The target is a DUF488 domain-containing protein, and the starting design is a helical minibinder of 63 residues. The structures here are computed rather than measured, so read every effect on binding as a prediction.

Target sequence: MFKIKRVYDTPSKDDGFRVLVDRIWPRGLSKETARIDLWLREIAPSAGLRKWFGHDPAKWPTFKTRYEKELDSKSALIEELLTLEKNYGIVTLVYGARDTEHNNAVVLKEYLETRKKGRSLNNCSSH

Starting design: SKEKALKEALKAFLRAMQLIVAELRRRVRRNEGSKGAKRKLKLLARIDRRINKASDAVDEYFQ

This is the structural model for those sequences.
């Protein structure tokens, strides 16, 4: 199961394996306090895309499409996240943005769920 | 390119090390009240910081 959670919300045992998917470390949090298991900054949107988006809701459909396009070139990292989910049962994608509906973790979760479904249908034995 | 492949191999190796540290940290945290748990968490944090610095150096080398 993939979940998403804002990094400033209190960590819980129900979060499972916690992966920070932002390029920049969250301000005001130590690594001990944030309880991040893995900082996978290479999966985050490019700096140019993040700056262009600027958390503007009017840009959301375009941001989603462009970030999905970036993820298409990161299949090794996608496979690593799918393997983590298989091994730990729950993987929580942690993000810093204030907008809980229009952020990179929302897009990434949807992308992973689609790939998990396609992976099951097409080639279960490859695992 | 060959250079991109070398960079990705180094980054993948460092991520594998981070995953080992993460599992060790999770095991210590399941037993946070045990003797030495706080010391072990500090050691694991130190190891993790050094892995992150190595990852940054890899990015800088291949800029």

The binder lays its first helix across strands, loops and helices of the target. In the middle, binder Q18, L19 and A22 cover a hydrophobic patch formed by target F17, L38 and L84. At one end, binder K11 and R15 form salt bridges with target E42 and E80, respectively. At the other, binder R25 and R26 pair with target D37, binder E23 hydrogen bonds to target Y88, and binder R29 and E32 meet target R35. The second helix contributes a salt bridge from D56 to target R41. Each round makes a substitution in the running best, initially this design, and is compared with it.

Briefly, what does R26Y do to binding? It has no clear predicted effect. Binder R26, on the first helix, packs against target F17, D37 and Y88, forms a salt bridge with D37 and hydrogen bonds to the backbone of G16. Tyrosine keeps the packing but gives up the polar links. An aromatic ring may suit this partly aromatic site well enough to offset that loss. The starting design remains the running best.

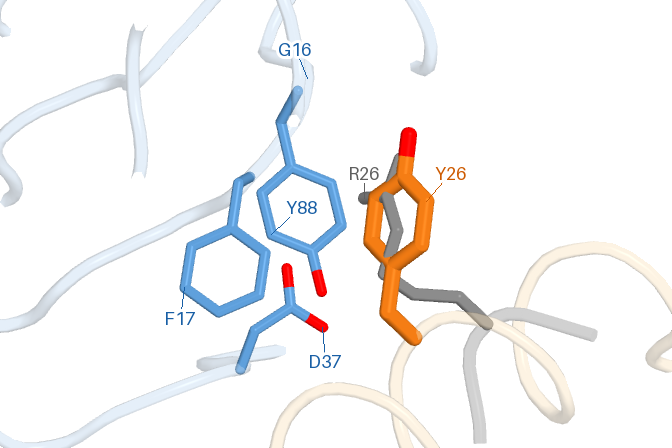
R26Y beside target G16, F17, D37 and Y88, with the old side chain in gray, the new one in orange and target residues in blue. In every panel, a dashed line is a polar contact in that particular model; only those that persist from model to model count as bonds in the text.

What is the predicted effect of L19A on binding? Negative. Binder L19 rests on target F17, L38 and L84, whereas alanine only grazes target Y88. Nearby, binder R26 loses its packing on F17 and its salt bridge with D37. A methyl group is probably too small to cover this hydrophobic patch, so leucine stays.

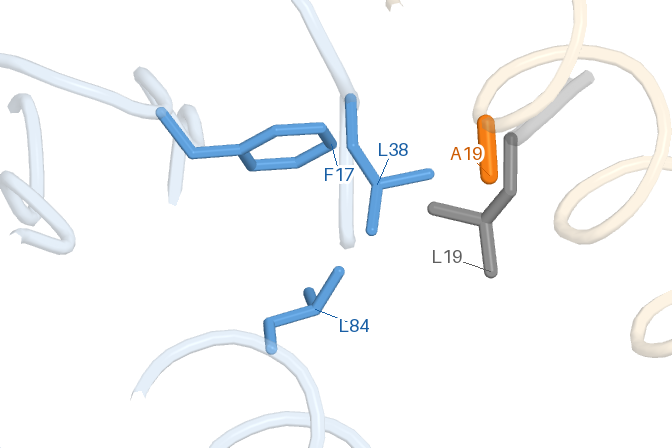
L19A with target F17, L38 and L84.

Can you tell whether R26H affects how the binder binds the target? It seems to: predicted binding improves. Histidine keeps the packing on target F17, D37 and Y88. It replaces arginine's salt bridge to D37 with a hydrogen bond, and packs against G16 instead of bonding to its backbone. Binder A22 also settles onto target L38. Tyrosine offered a ring without a bond to D37, so the advantage may lie in having both a compact ring and that polar link. R26H joins the running best.

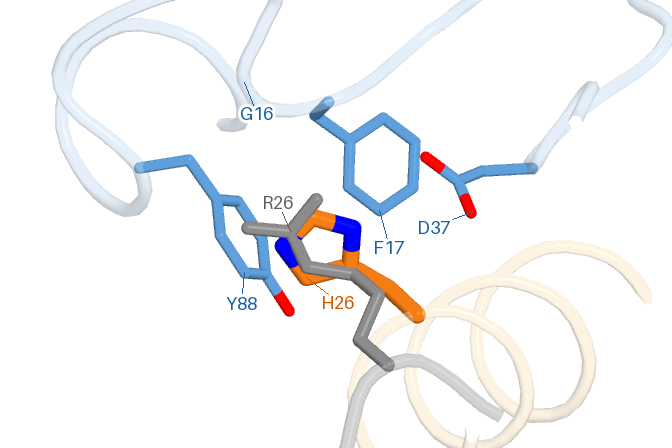
R26H with target G16, F17, D37 and Y88.

In short, how does E32W change binding? The model says it impairs it. Binder E32, in the loop after the first helix, forms a salt bridge with target R35. Tryptophan finds no lasting contact in its place, and the hydrogen bond from binder E23 to target Y88 also disappears. A large ring apparently offers little where the available partner is a positive charge. Glutamate is kept.

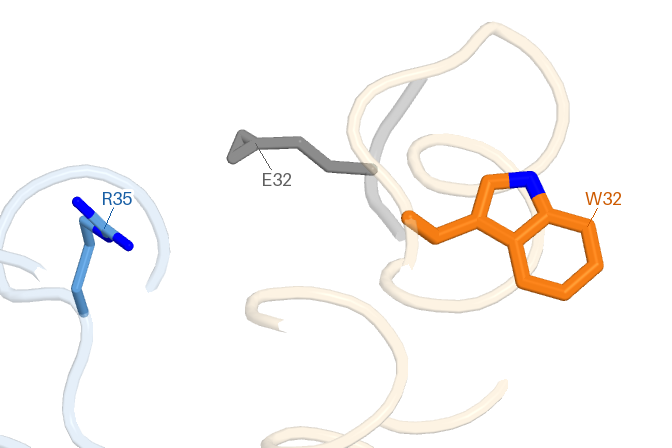
E32W with target R35.

Which way does R15Y move predicted binding? Sharply down. In the running best, binder R15 forms a salt bridge with target E42 and packs on L77 and E80. Tyrosine still packs on L77 and E80 and adds L40, but it cannot make the salt bridge, and binder E23 loses its hydrogen bond to target Y88. Between two target glutamates, positive charge and flexibility seem to be worth more than extra packing. Arginine stays.

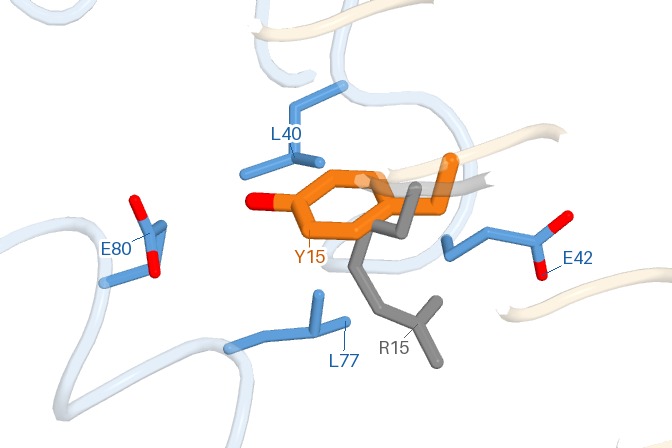
R15Y with target L40, E42, L77 and E80.

Does E23W affect how the binder binds? It seems to: computed binding weakens. Binder E23 lies against target F17 and Y88 and hydrogen bonds to Y88. Tryptophan also packs on Y88 and hydrogen bonds to it, but no longer touches F17. The bulky ring may fit this spot less well than slender glutamate, although the contact change is small. The substitution is dropped.

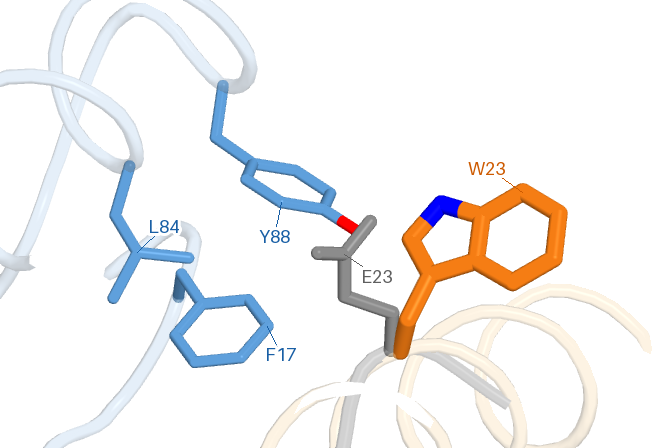
E23W with target F17, L84 and Y88.

Briefly, what does Q18R do to binding? It is predicted to improve it. By now binder Q18 only brushes target L38. Arginine packs on L38 and forms a salt bridge with target E42, which plausibly suits a site with a hydrophobic residue close to an acidic one. The gain comes even though binder R15 loses its packing on target L77 and E80, and binder D48 loses a salt bridge with target K31. The running best now carries R26H+Q18R.

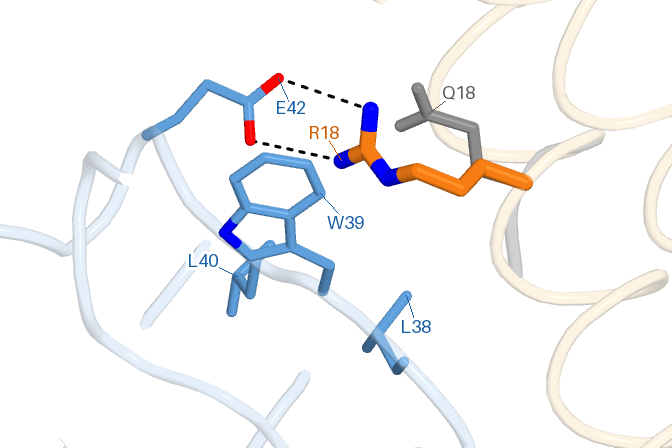
Q18R with target L38, W39, L40 and E42.

What is the expected effect of R25K on binding? Negative. Binder R25 hydrogen bonds to the backbone of target D37. Lysine keeps that bond, adds one to the backbone of I36 and packs on D37, so the local contacts do not explain the decline. Elsewhere the changes are mixed: binder R15 regains target L77 and E80, while binder R18 lets go of target L38 and binder E23 of target F17. Keeping the charge is apparently not enough, and R25 stays.

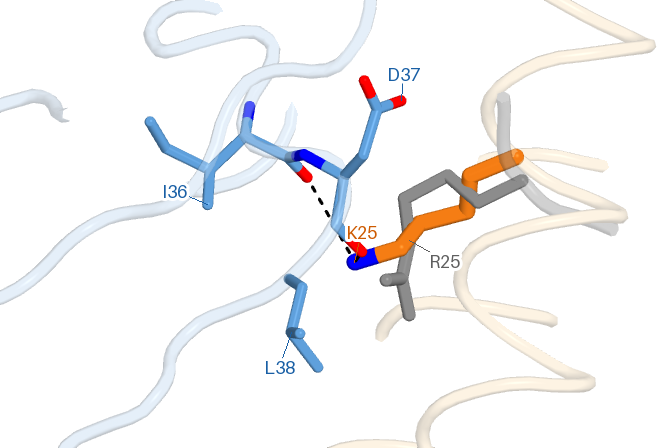
R25K with target I36, D37 and L38.

Can you tell whether H26R affects binding? It seems to: predicted binding weakens greatly. Arginine recovers its salt bridge with target D37 and its bond to the G16 backbone, in place of histidine's hydrogen bond to D37. But binder R18 loses its salt bridge with target E42, binder L19 leaves target E80, and binder A22 leaves target L38. Although binder K11 and R15 gain salt bridges, the longer side chain may seat the middle of the helix less well. Histidine is retained.

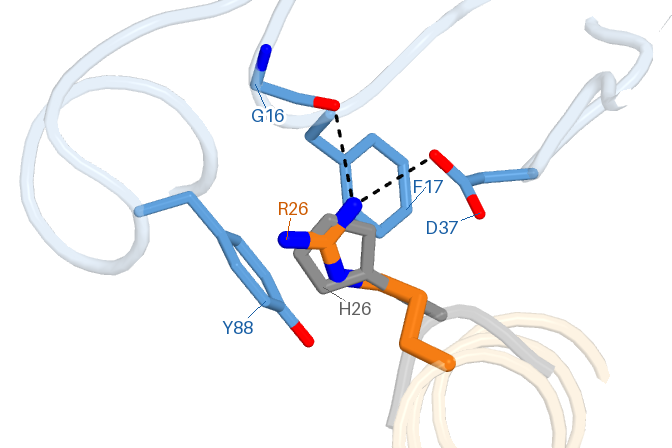
H26R with target G16, F17, D37 and Y88.

In short, how does R25L change binding? It impairs it, by prediction. Leucine cannot make arginine's hydrogen bond to the backbone of target D37, and it only skims I36 and D37. Binder R29 also loses a bond to the backbone of target R35, and binder E23 comes off target F17. This target loop probably favors a hydrogen bond donor, though lysine shows that not every donor serves equally well. The running best is unchanged.

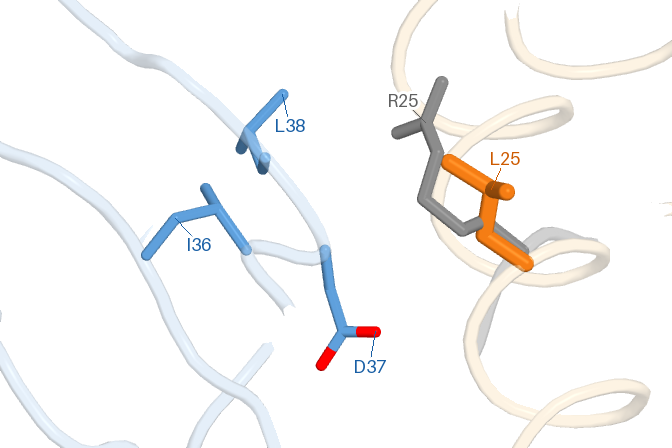
R25L with target I36, D37 and L38.

Which way does S55F move predicted binding? Up. Binder S55, on the second helix, has no persistent contact with the target, and phenylalanine makes only a glancing one with target E42. Nothing else changes at the interface, so the contacts do not account for the gain. The ring might help the binder's helices pack together, but that is conjecture. The running best becomes R26H+Q18R+S55F.

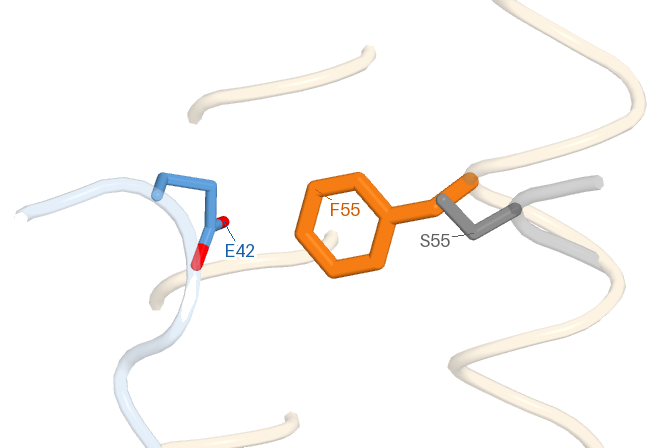
S55F with target E42.

Does R29D affect how the binder binds? It seems to: modeled binding weakens. Binder R29 sits near the like charge of target R35, but it packs on that residue, hydrogen bonds to the backbones of K31, R35 and I36, and forms a salt bridge with D37. Aspartate loses all of this and puts a negative charge near D37. Binder E23 also loses hold of target F17 and Y88. Arginine's network likely outweighs any repulsion from R35, and R29 stays.

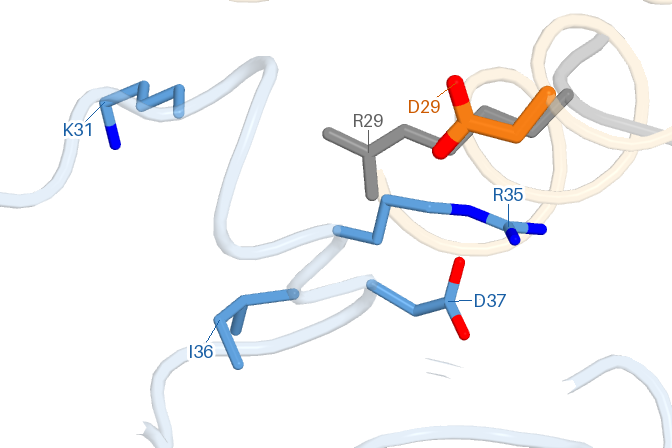
R29D with target K31, R35, I36 and D37.

Briefly, what does R15V do to binding? It is predicted to impair it severely. Binder R15 now only lightly touches target E42, A76, L77 and E80, yet with valine the model cannot place the binder reliably, so there are no new contacts to interpret. Valine is short, uncharged and poorly suited to helices, and any of these traits might contribute. It is not carried forward.

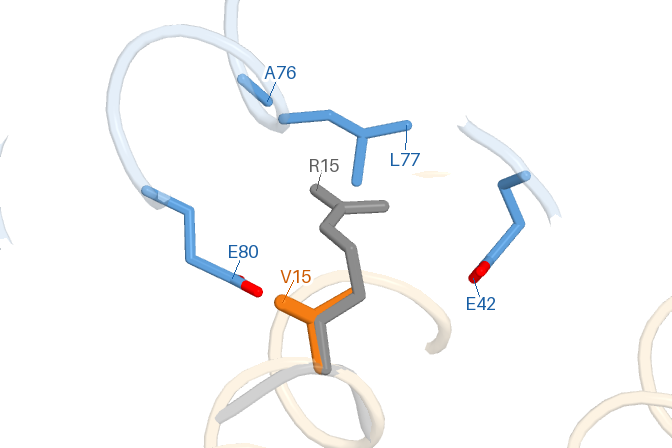
R15V laid onto the earlier design's pose, with target E42, A76, L77 and E80.

What is the predicted effect of A22I on binding? Negative, and strongly so. Binder A22 sits against target F17 and L38 in the middle of the interface. With isoleucine, no trustworthy bound arrangement emerges. The likeliest reading is that the helix lies too close to the target here to admit a larger, branched side chain. Alanine stays.

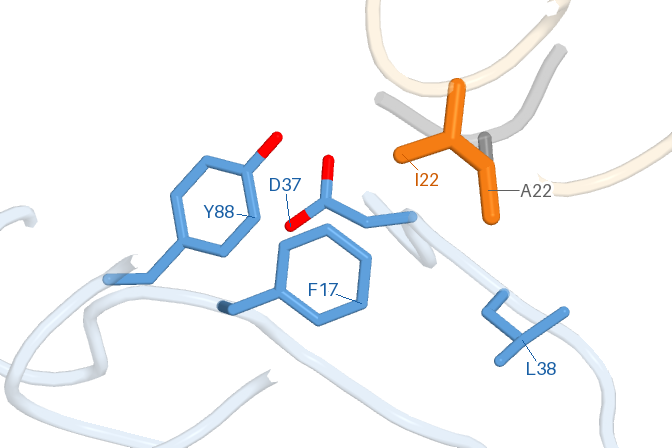
A22I with target F17, D37, L38 and Y88.

Can you tell whether H26R affects binding with F55 in place? It seems to: predicted binding again weakens greatly. Arginine once more trades histidine's hydrogen bond to target D37 for a salt bridge and a bond to the G16 backbone. Binder A22 loses target L38, as it did before, and binder E23 loses target F17. The repeat supports the idea that histidine lets its neighbors sit more snugly, and H26 is kept.

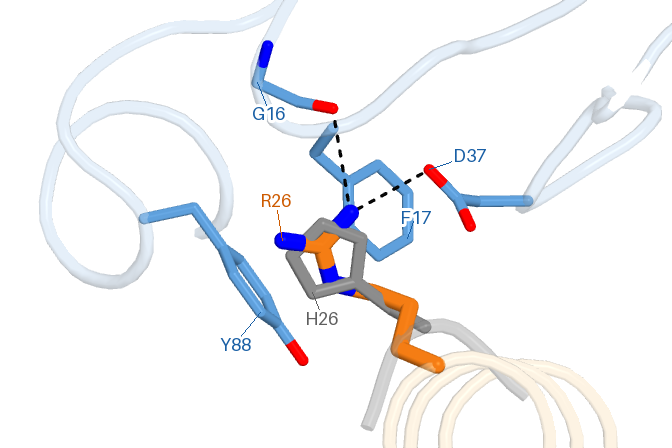
H26R in the design carrying F55, with target G16, F17, D37 and Y88.

In short, how does R15K change binding? It impairs it in the model. Binder R15 brushes target E42, A76, L77 and E80, whereas lysine brushes only E42. Lysine costs less than tyrosine or valine did in their rounds, which suggests that positive charge helps and that arginine's longer reach and broader tip add something more. Such light contacts leave that explanation tentative. R15 stays.

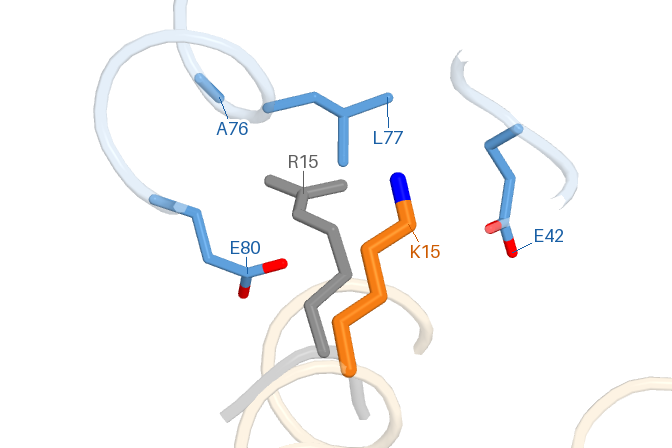
R15K with target E42, A76, L77 and E80.

The best design overall carries Q18R+R26H+S55F. It is predicted to bind far better than the starting design, and its interface is modeled with confidence.

Final design: SKEKALKEALKAFLRAMRLIVAELRHRVRRNEGSKGAKRKLKLLARIDRRINKAFDAVDEYFQ

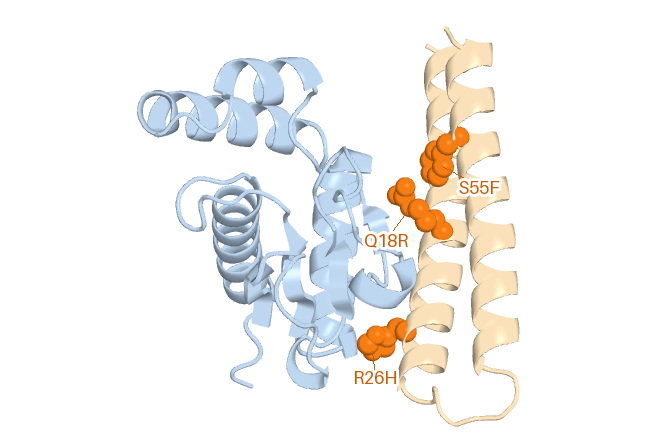
The whole final complex, with the target in pale blue, the binder in pale orange and the side chains that differ from the start as orange spheres.

For this target, the predictions favor a helix seated closely over target F17, L38 and L84, with a hydrophobic side chain such as leucine at binder position 19 and a small alanine at 22. They favor histidine at binder position 26, where it packs on target F17 and Y88 and hydrogen bonds to D37, with glutamate at 23 bonding to Y88. Along the target loop from R35 to D37, they favor arginines at binder positions 25 and 29 to bond with the backbone, and glutamate at 32 to pair with R35.

Toward target E42 and E80, the predictions favor arginine at binder position 18, which spans L38 and E42, and arginine at 15, despite its light final contacts. Phenylalanine at 55 is also favored, for reasons the interface does not reveal. They argue against shrinking binder position 19, enlarging 22, placing tryptophan at 23 or 32, returning arginine to 26, or reversing the charge at 29. Even lysine is predicted to be a poorer choice than arginine at 15 and 25.